# Mutating an antibody Fv against a Mycobacteroides abscessus haemophore

The target was the haemophore haem-binding domain-containing protein of Mycobacteroides abscessus.

Target sequence (possibly a single domain): MQATNSALGIYFDKYPEANAVITDAYLQPESVGASNIRAYFAAHPQQDRELKDIMAPLDDKKRECRTV

Starting Fv, numbered sequentially along each chain: VH: DVQLVESGGGLVQPGGSLRLSCTVSGISVNSYSTTWVRQAPGKGLEYIGYISTSGSTSYADSVKGRFTISKDTSKNTVYLQMNSLRAEDTAVYYCARGSIFARDSGLWGQGTLVTVSS VL: DIQMTQSPSTLSASVGDRVTITCQSSQNILFGIFLSWYQQKPGKAPKLLIYWASRLQSGVPSRFSGSGSGTEFTLTISSLQPDDFATYYCAGAASFSPITFGQGTKLEIK

Folding the sequences together gives this model.
């Protein structure tokens, strides 16, 4: 969790436009927000890959350790 | 030197309307999103709404349908149009640079007081 | 919409104390870390202390720190100073939901 948090901070420092797009999208209705996120990452596949790699351990950890 | 200044607050009757301004200096209103937050006297902070760099907006349920956020690039100003005002809308209204999720969400205006009273 | 619950609502402490304030959300916060902590003194605008759960804002004293992820977050002041008596708010959002503030924690002189 702490390692993922640090990596997310580095990611958003490296990609400030991704930070802005993602935060704007998540404040809008899901249909609009999800479409905007898809469009951004379709145009930036490396940024998409890097974020997915960072988030994979967190997703697995939450699923395995949810109640503890 | 980046600064946000709210203006346009005052006394208004229930059911009335008022437009607040958030004038921005040192950066373009198109370079950062803007968030409106209010605080009723003696109460906590309440999110009101948001306008993105691209002009997309969102609102808290408590004000949806009554409040509208817009911006005027030529005046470097963000507006909060408040309609159908109620006593519960009495608060100090702040504008803040960015969203709470973006880096640099630490710059706030000084606030402007809106009082809705008969 | 999420619920953001701070505890305690009021905290009395002395200069030099270690103080801990918690914030719990009813749903996972965006990316597990998009949560901010604000300080507010009477008649003043809120001041950002911590962003992204644990990042110290420029100009904020290092005695302030943030930790946590997901649904539970903590603001710690390692050695309370006179300037730190204020009200503290957390703020965050879940996916595709409005920004929500916690109800606030008033930190008072004991």

All structures and binding effects here were computed, and experiments might show something different.

## VL L30F and VL F31T

In CDR-L1, VL Leu30 lay against target Tyr26, and VL Phe31 against Leu8, Phe12, Ile22 and Leu51. The mutant ranked far below the starting design and could not be placed reliably. Small, polar threonine probably covered that hydrophobic patch poorly, although added bulk at position 30 may have contributed.

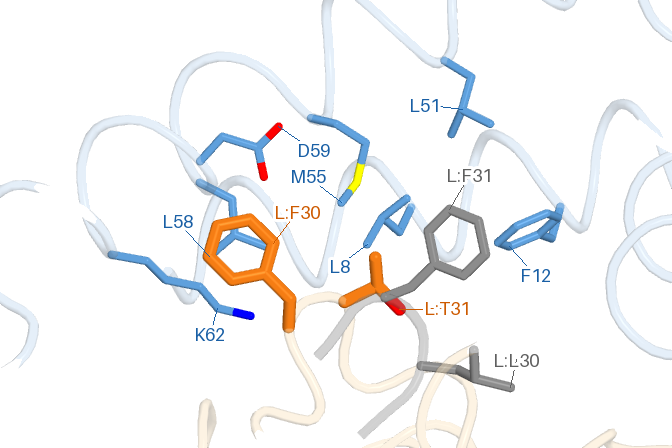
VL F31T and L30F overlaid on the earlier pose near target Leu8, Phe12 and Leu51, with old side chains gray, new ones orange and target residues blue. Dashes in these pictures mark polar contacts in a single prediction; the text goes by what most predictions agree on, which may be fewer bonds.

## VL L30I and VL I33V

VL Leu30 touched target Tyr26, while VL Ile33 met Asn5 and Leu8. This pair underperformed in silico. Ile30 still reached Tyr26, but Val33 contacted Phe12 instead, and VL Phe31 lost Leu51. The shorter valine may have left the target's first helix less well covered, despite new hydrogen bonds elsewhere.

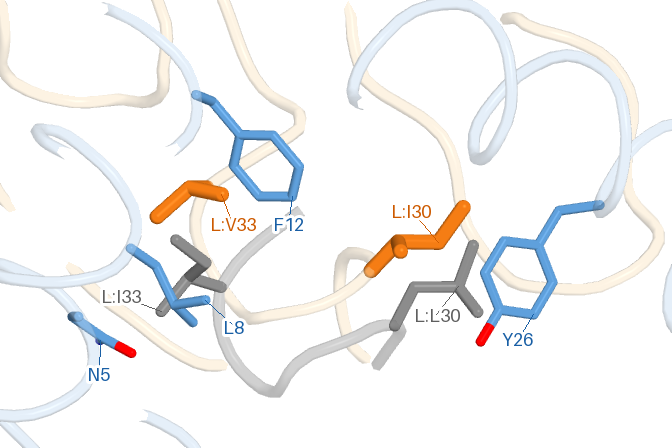
VL I33V and L30I with target Asn5, Leu8, Phe12 and Tyr26.

## VH S58V and VL F96L

VH Ser58, in CDR-H2, hydrogen-bonded to the backbone of target Leu27. VL Phe96, in CDR-L3, spread across Ala25, Tyr26, Glu30, Gly33 and Ala34 and made a main-chain hydrogen bond with Tyr26. Predicted binding was sharply reduced, leaving the pose uncertain. Valine has no hydroxyl and leucine no flat ring, and either loss could have mattered.

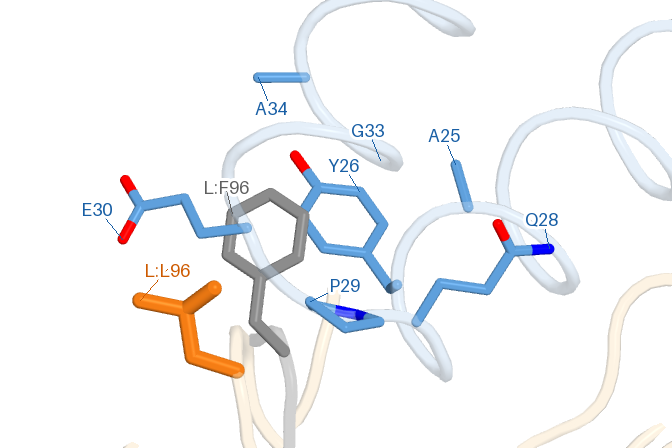
VL F96L overlaid on the earlier pose near target Ala25, Tyr26, Glu30 and Gly33.

## VH R103Y and VL F96I

VH Arg103, in CDR-H3, formed a salt bridge with target Asp13, and VL Phe96 covered the surface around Tyr26 and Gly33. The mutant ranked much lower, with no dependable binding geometry. It probably suffered from giving up a charge pair and an aromatic contact together.

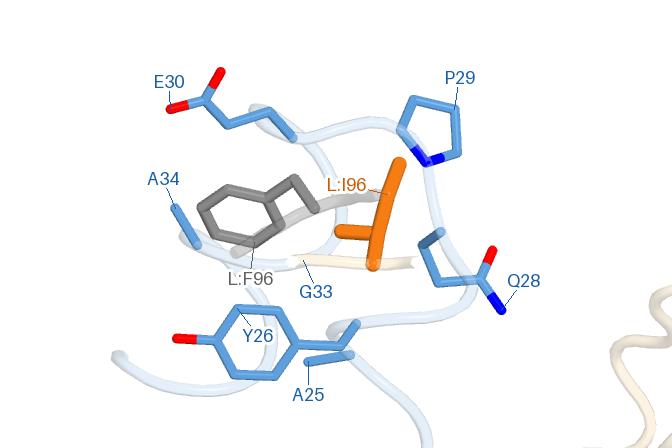
VL F96I with target Ala25, Tyr26, Glu30 and Gly33.

## VL A94G and VL F96D

VL Ala94 only grazed target Tyr26, next to the broad contact made by VL Phe96. The mutant underperformed badly in silico, and its placement was unresolved. Aspartate would bring a negative charge near target Glu30, and glycine could loosen the loop. The repeated losses suggested a need for the ring at position 96, though it was never replaced alone.

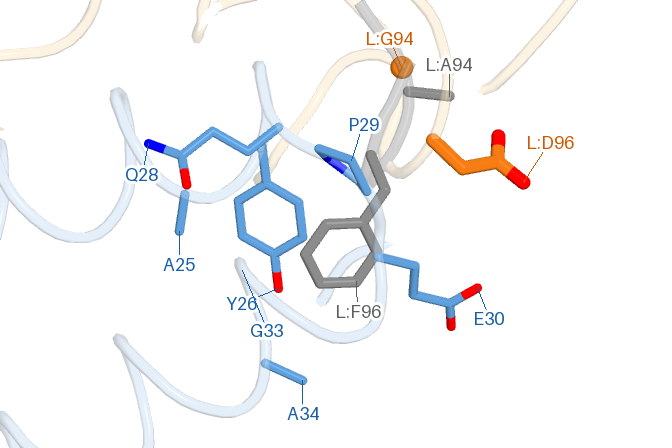
VL F96D and A94G with target Ala25, Tyr26, Glu30 and Gly33.

## VH F101V and VL R55I

VH Phe101 rested on target Thr23. VL Arg55, in CDR-L2, paired with Asp13 and lay against Gly9, hydrogen-bonding to its backbone. Predicted binding fell steeply, and no trustworthy complex emerged. Isoleucine can supply neither polar interaction, a plausible cause that could not be separated from the VH mutation.

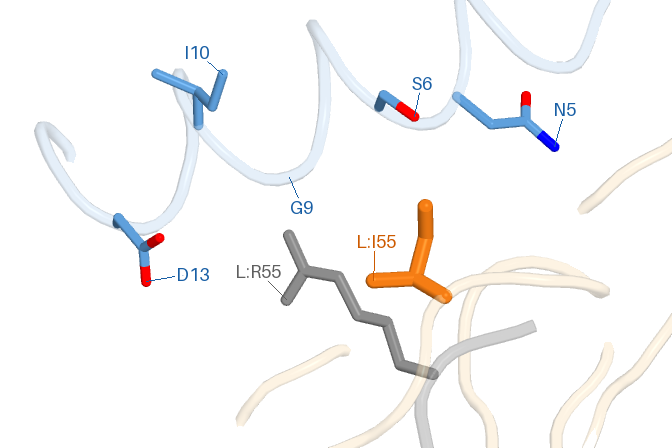
VL R55I with target Gly9, Ile10 and Asp13.

## VH S99E and VL A94Y

VH Ser99 brushed target Thr23 and Leu27, and VL Ala94 brushed Tyr26. Their replacement ranked lower. Glu99 lay against Ala20 and Thr23 without a charged partner, while Tyr94 remained marginal. VL Phe34 lost Thr23 and VL Phe96 lost Ala34, so the larger side chains may have disturbed existing packing.

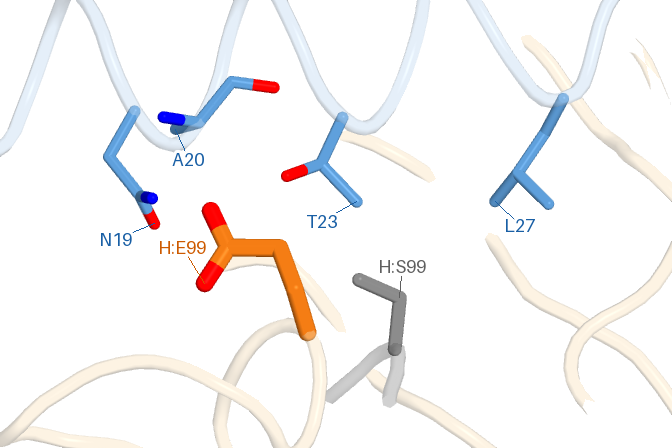
VH S99E with target Ala20, Thr23 and Leu27.

## VH S33K and VL R55K

VH Ser33, in CDR-H1, scarcely reached target Asp24, whereas VL Arg55 engaged Gly9 and Asp13. Predicted binding was reduced. Lys33 gained a salt bridge to Asp24, but VH Tyr50 lost its bond to that side chain. Lys55 kept only the packing on Gly9, suggesting that positive charge alone did not replace arginine's reach and guanidinium geometry.

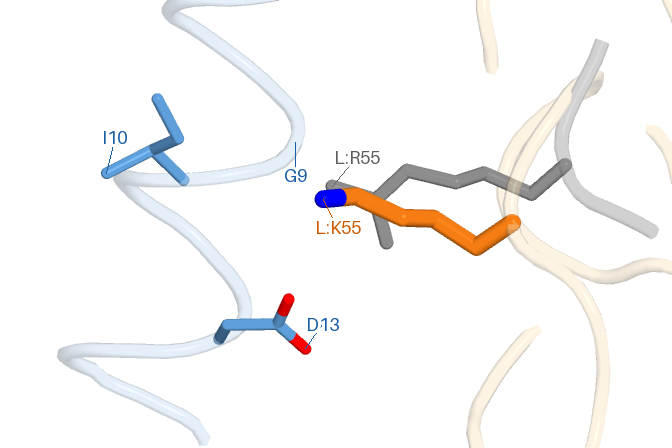
VL R55K with target Gly9, Ile10 and Asp13.

## VL F31I and VL S95Q

VL Phe31 occupied the hydrophobic patch around target Phe12, and VL Ser95 sat against Tyr26. This mutant ranked far lower and lacked a reliable pose. Isoleucine is hydrophobic, but branching close to the backbone may have fitted poorly. Glutamine could also have crowded Tyr26.

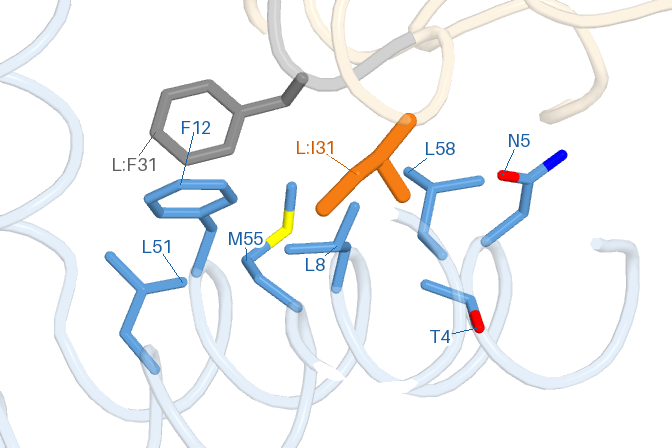
VL F31I overlaid on the earlier pose near target Leu8, Phe12 and Leu51.

## VH S56L and VL S95I

VH Ser56 made glancing contact with target Gln28, and VL Ser95 adjoined Tyr26. In silico the pair underperformed heavily, with its orientation on the target in doubt. A second loss involving a larger residue at position 95 hinted at limited room, though Leu56 might have been responsible.

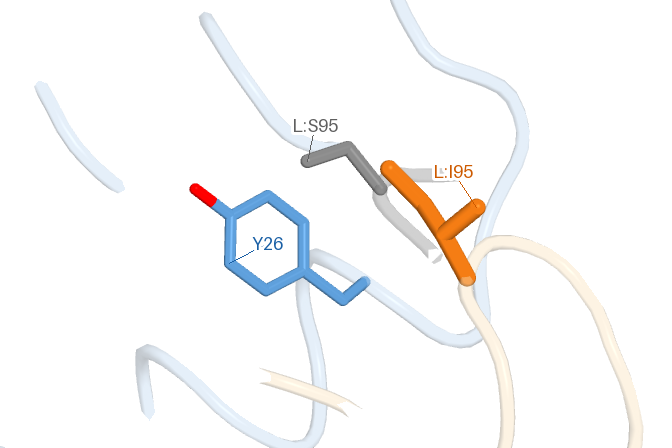
VL S95I with target Tyr26.

## VL N28E and VL F31T

VL Asn28 had no persistent target contact, while VL Phe31 met Leu8, Phe12, Ile22 and Leu51. Predicted binding was again greatly reduced, without a well-defined complex. Since the accompanying mutation lay outside the contact surface, this strengthened the case against threonine at position 31.

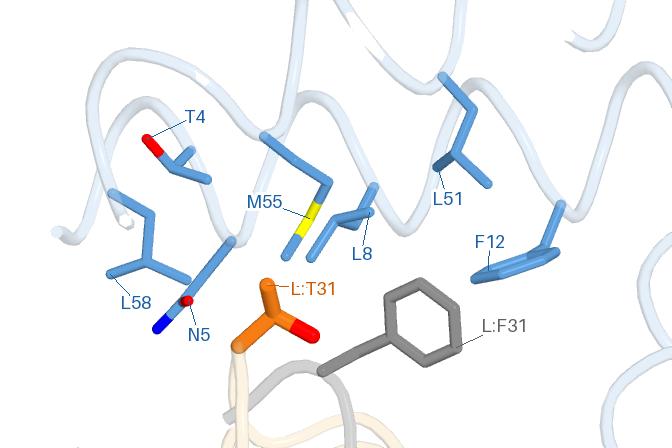
VL F31T overlaid on the earlier pose near target Leu8, Phe12 and Leu51.

## VH F101H and VL F31L

VH Phe101 contacted target Thr23, and VL Phe31 the patch around Phe12. The mutant outperformed the starting design in silico and became the running best. His101 stayed on Thr23, while Leu31 met Phe12, Ile22 and Met55. VL Ile33 gained Phe12 and VL Trp52 hydrogen-bonded to Asn19, although VL Arg55 lost Gly9. Leucine, which branches farther out than isoleucine or threonine, may have fitted the patch better, but its share of the gain was not isolated.

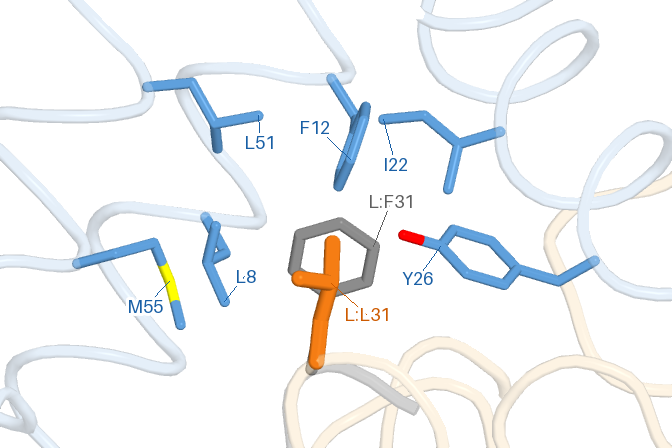
VL F31L with target Phe12, Ile22 and Met55.

## VH A102N and VL P98V

VH Ala102 lay against target Thr23, and VL Pro98 skimmed Leu27. The mutant ranked below the running best. Asn102 hydrogen-bonded to Asn19 and Thr23, but VL Trp52 lost its bond to Asn19 and its packing on Asp13. Val98 remained peripheral. The new bonds may merely have displaced others, or removing proline may have loosened CDR-L3.

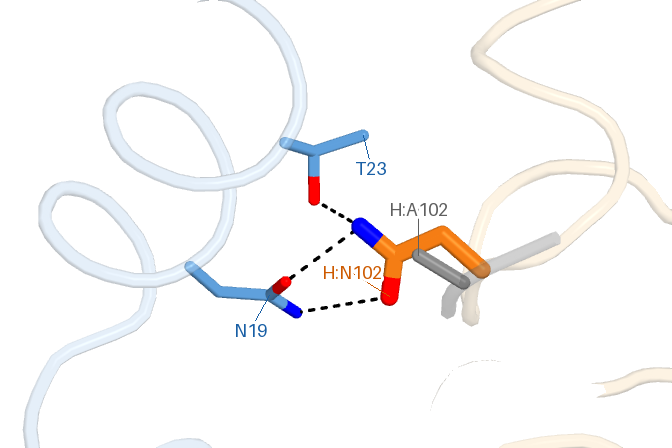
VH A102N with target Asn19 and Thr23.

## VH H101I and VL A93M

VH His101 touched target Thr23, while VL Ala93, in CDR-L3, had no lasting contact. Predicted binding improved, and both mutations were carried forward into a new running best. Ile101 made no consistent contact and VL Trp52 lost its bond to Asn19, but Met93 reached Thr23, Tyr26 and Leu27. Its flexible, nonpolar side chain plausibly filled space along this helix face, although neither mutation was tested alone.

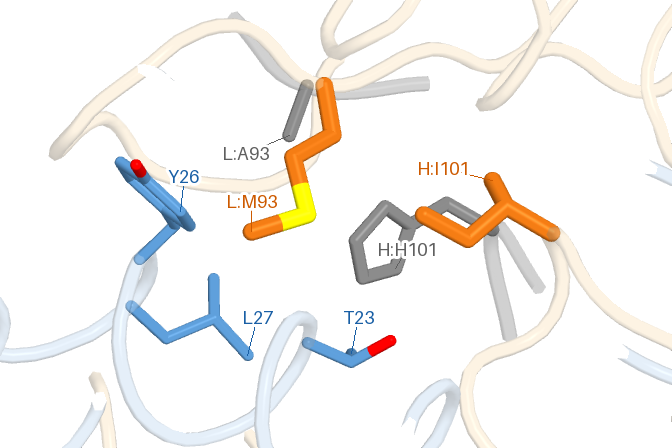
VL A93M and VH H101I with target Thr23, Tyr26 and Leu27.

## VH S52F and VL F34P

VH Ser52 lightly touched target Asp24, and VL Phe34 spanned Phe12, Ile22 and Thr23. The mutant ranked far lower, and its docking was uncertain. Proline would remove the bridging ring and could distort CDR-L1, while phenylalanine is an unpromising neighbor for a carboxylate.

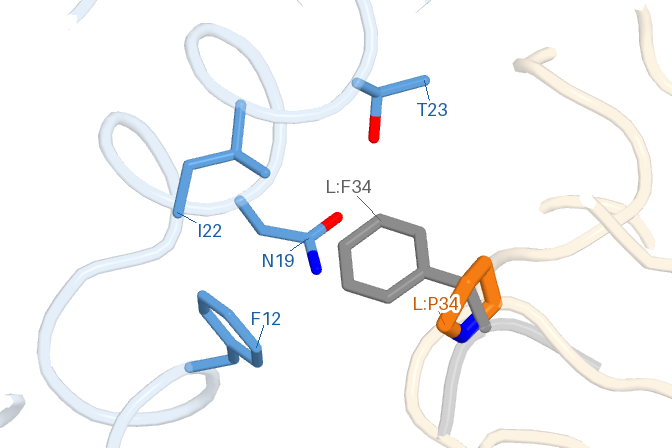
VL F34P overlaid on the earlier pose near target Phe12, Ile22 and Thr23.

## VH Y50R and VH A102S

VH Tyr50 hydrogen-bonded to target Asp24 and lay against it and Leu27, while VH Ala102 now only grazed Asn19. Predicted binding was essentially unchanged, so the running best stood. Arg50 formed a salt bridge with Asp24, hydrogen-bonded to Thr23 and retained Leu27, and Ser102 bonded to Asn19. The cost of shedding water from these polar groups may have offset the gains.

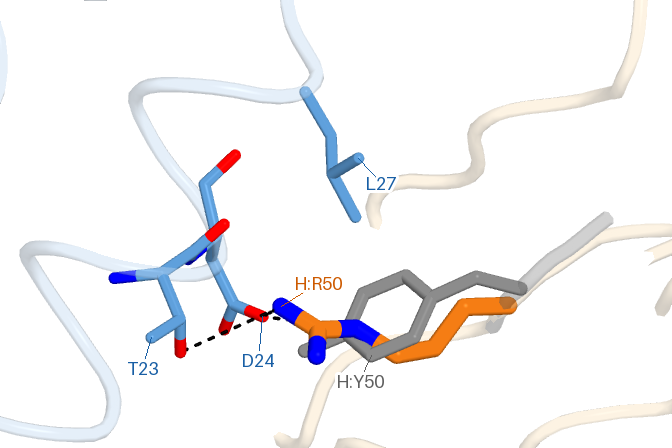
VH Y50R with target Thr23, Asp24 and Leu27.

## VH V29I and VH S58Y

VH Val29 made no regular target contact, and VH Ser58 rested on target Leu27. Together the mutations underperformed in silico. Ile29 stayed out of contact and Tyr58 still met Leu27, but the backbone hydrogen bond from VH Thr57 to Gln28 disappeared. The larger ring may have shifted CDR-H2.

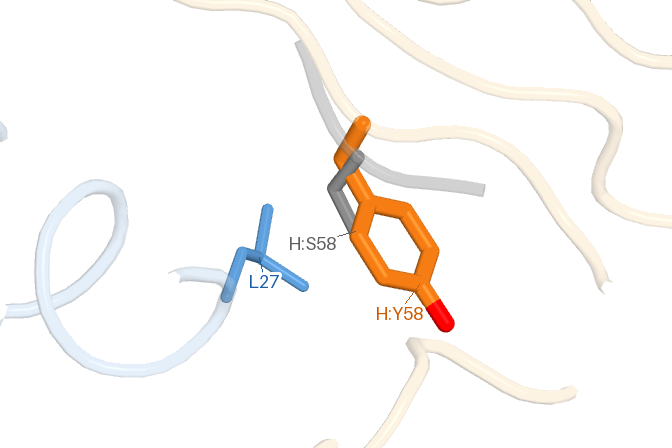
VH S58Y with target Leu27.

## VH A102F and VL L31F

VH Ala102 sat at the fringe of target Asn19, and VL Leu31 now contacted Phe12, Met55 and Val68. Predicted binding was greatly reduced. Phe102 met Asn19 and Thr23, and the restored Phe31 regained its original contacts plus Met55. However, VL Ile33 lost Phe12, VL Phe34 lost Thr23 and VL Trp52 lost Asn19. The rings probably displaced their neighbors, though the contacts did not reveal which did more harm.

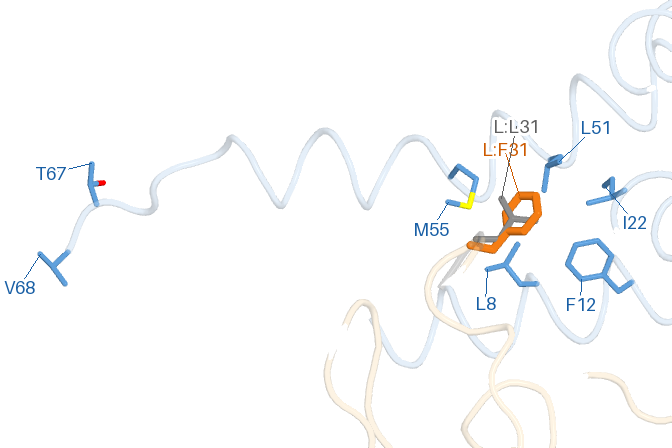
VL L31F with target Leu8, Phe12, Ile22, Leu51 and Met55.

## The final design

The best design overall carried VH F101I, VL F31L and VL A93M. It ranked far higher than the start, with a moderately confident predicted interface.

Final sequence: VH: DVQLVESGGGLVQPGGSLRLSCTVSGISVNSYSTTWVRQAPGKGLEYIGYISTSGSTSYADSVKGRFTISKDTSKNTVYLQMNSLRAEDTAVYYCARGSIIARDSGLWGQGTLVTVSS VL: DIQMTQSPSTLSASVGDRVTITCQSSQNILLGIFLSWYQQKPGKAPKLLIYWASRLQSGVPSRFSGSGSGTEFTLTISSLQPDDFATYYCAGMASFSPITFGQGTKLEIK

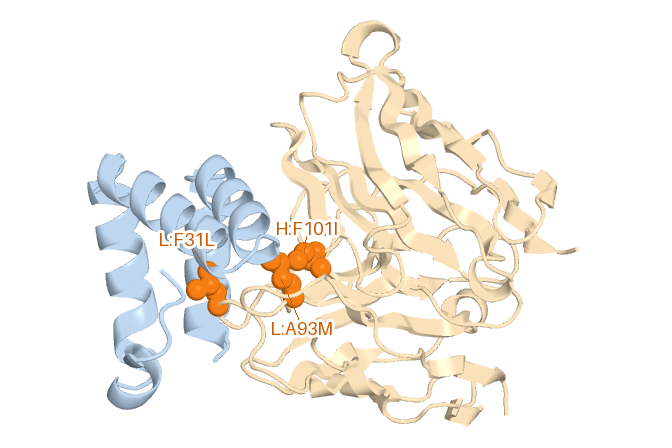
The final complex, with the target pale blue, the binder pale orange and side chains differing from the start as orange spheres.

## What the predictions favor against this target

The predictions favored nonpolar packing, mostly from VL, around target Phe12 and along Thr23, Tyr26 and Leu27. Leu31, Ile33, Phe34 and Trp52 of VL surrounded Phe12, and Met93 reached across the helix bearing Tyr26. VL Leu30, Ser95 and Phe96 met Tyr26 itself, supported by main-chain hydrogen bonds from Phe96 and Ser97, while VL Ile99 and VH Ser58 touched Leu27.

The acidic residues called for polar partners. Arginines at VH 103 and VL 55 paired with target Asp13. At VH 50, tyrosine served Asp24, and a mutant with arginine did about as well. VH 101 needed no aromatic ring.

Because mutations always came in pairs, the warnings are inferences. The predictions argued against threonine or isoleucine at VL 31, proline at VL 34, losing the ring at VL 96 or either arginine, and enlarging VL 95, VH 58 or, much beyond serine, VH 102. Extra bulk or hydrogen bonds brought no predicted benefit on their own account, and the more promising course was to fill unused nonpolar space while preserving the neighboring packing.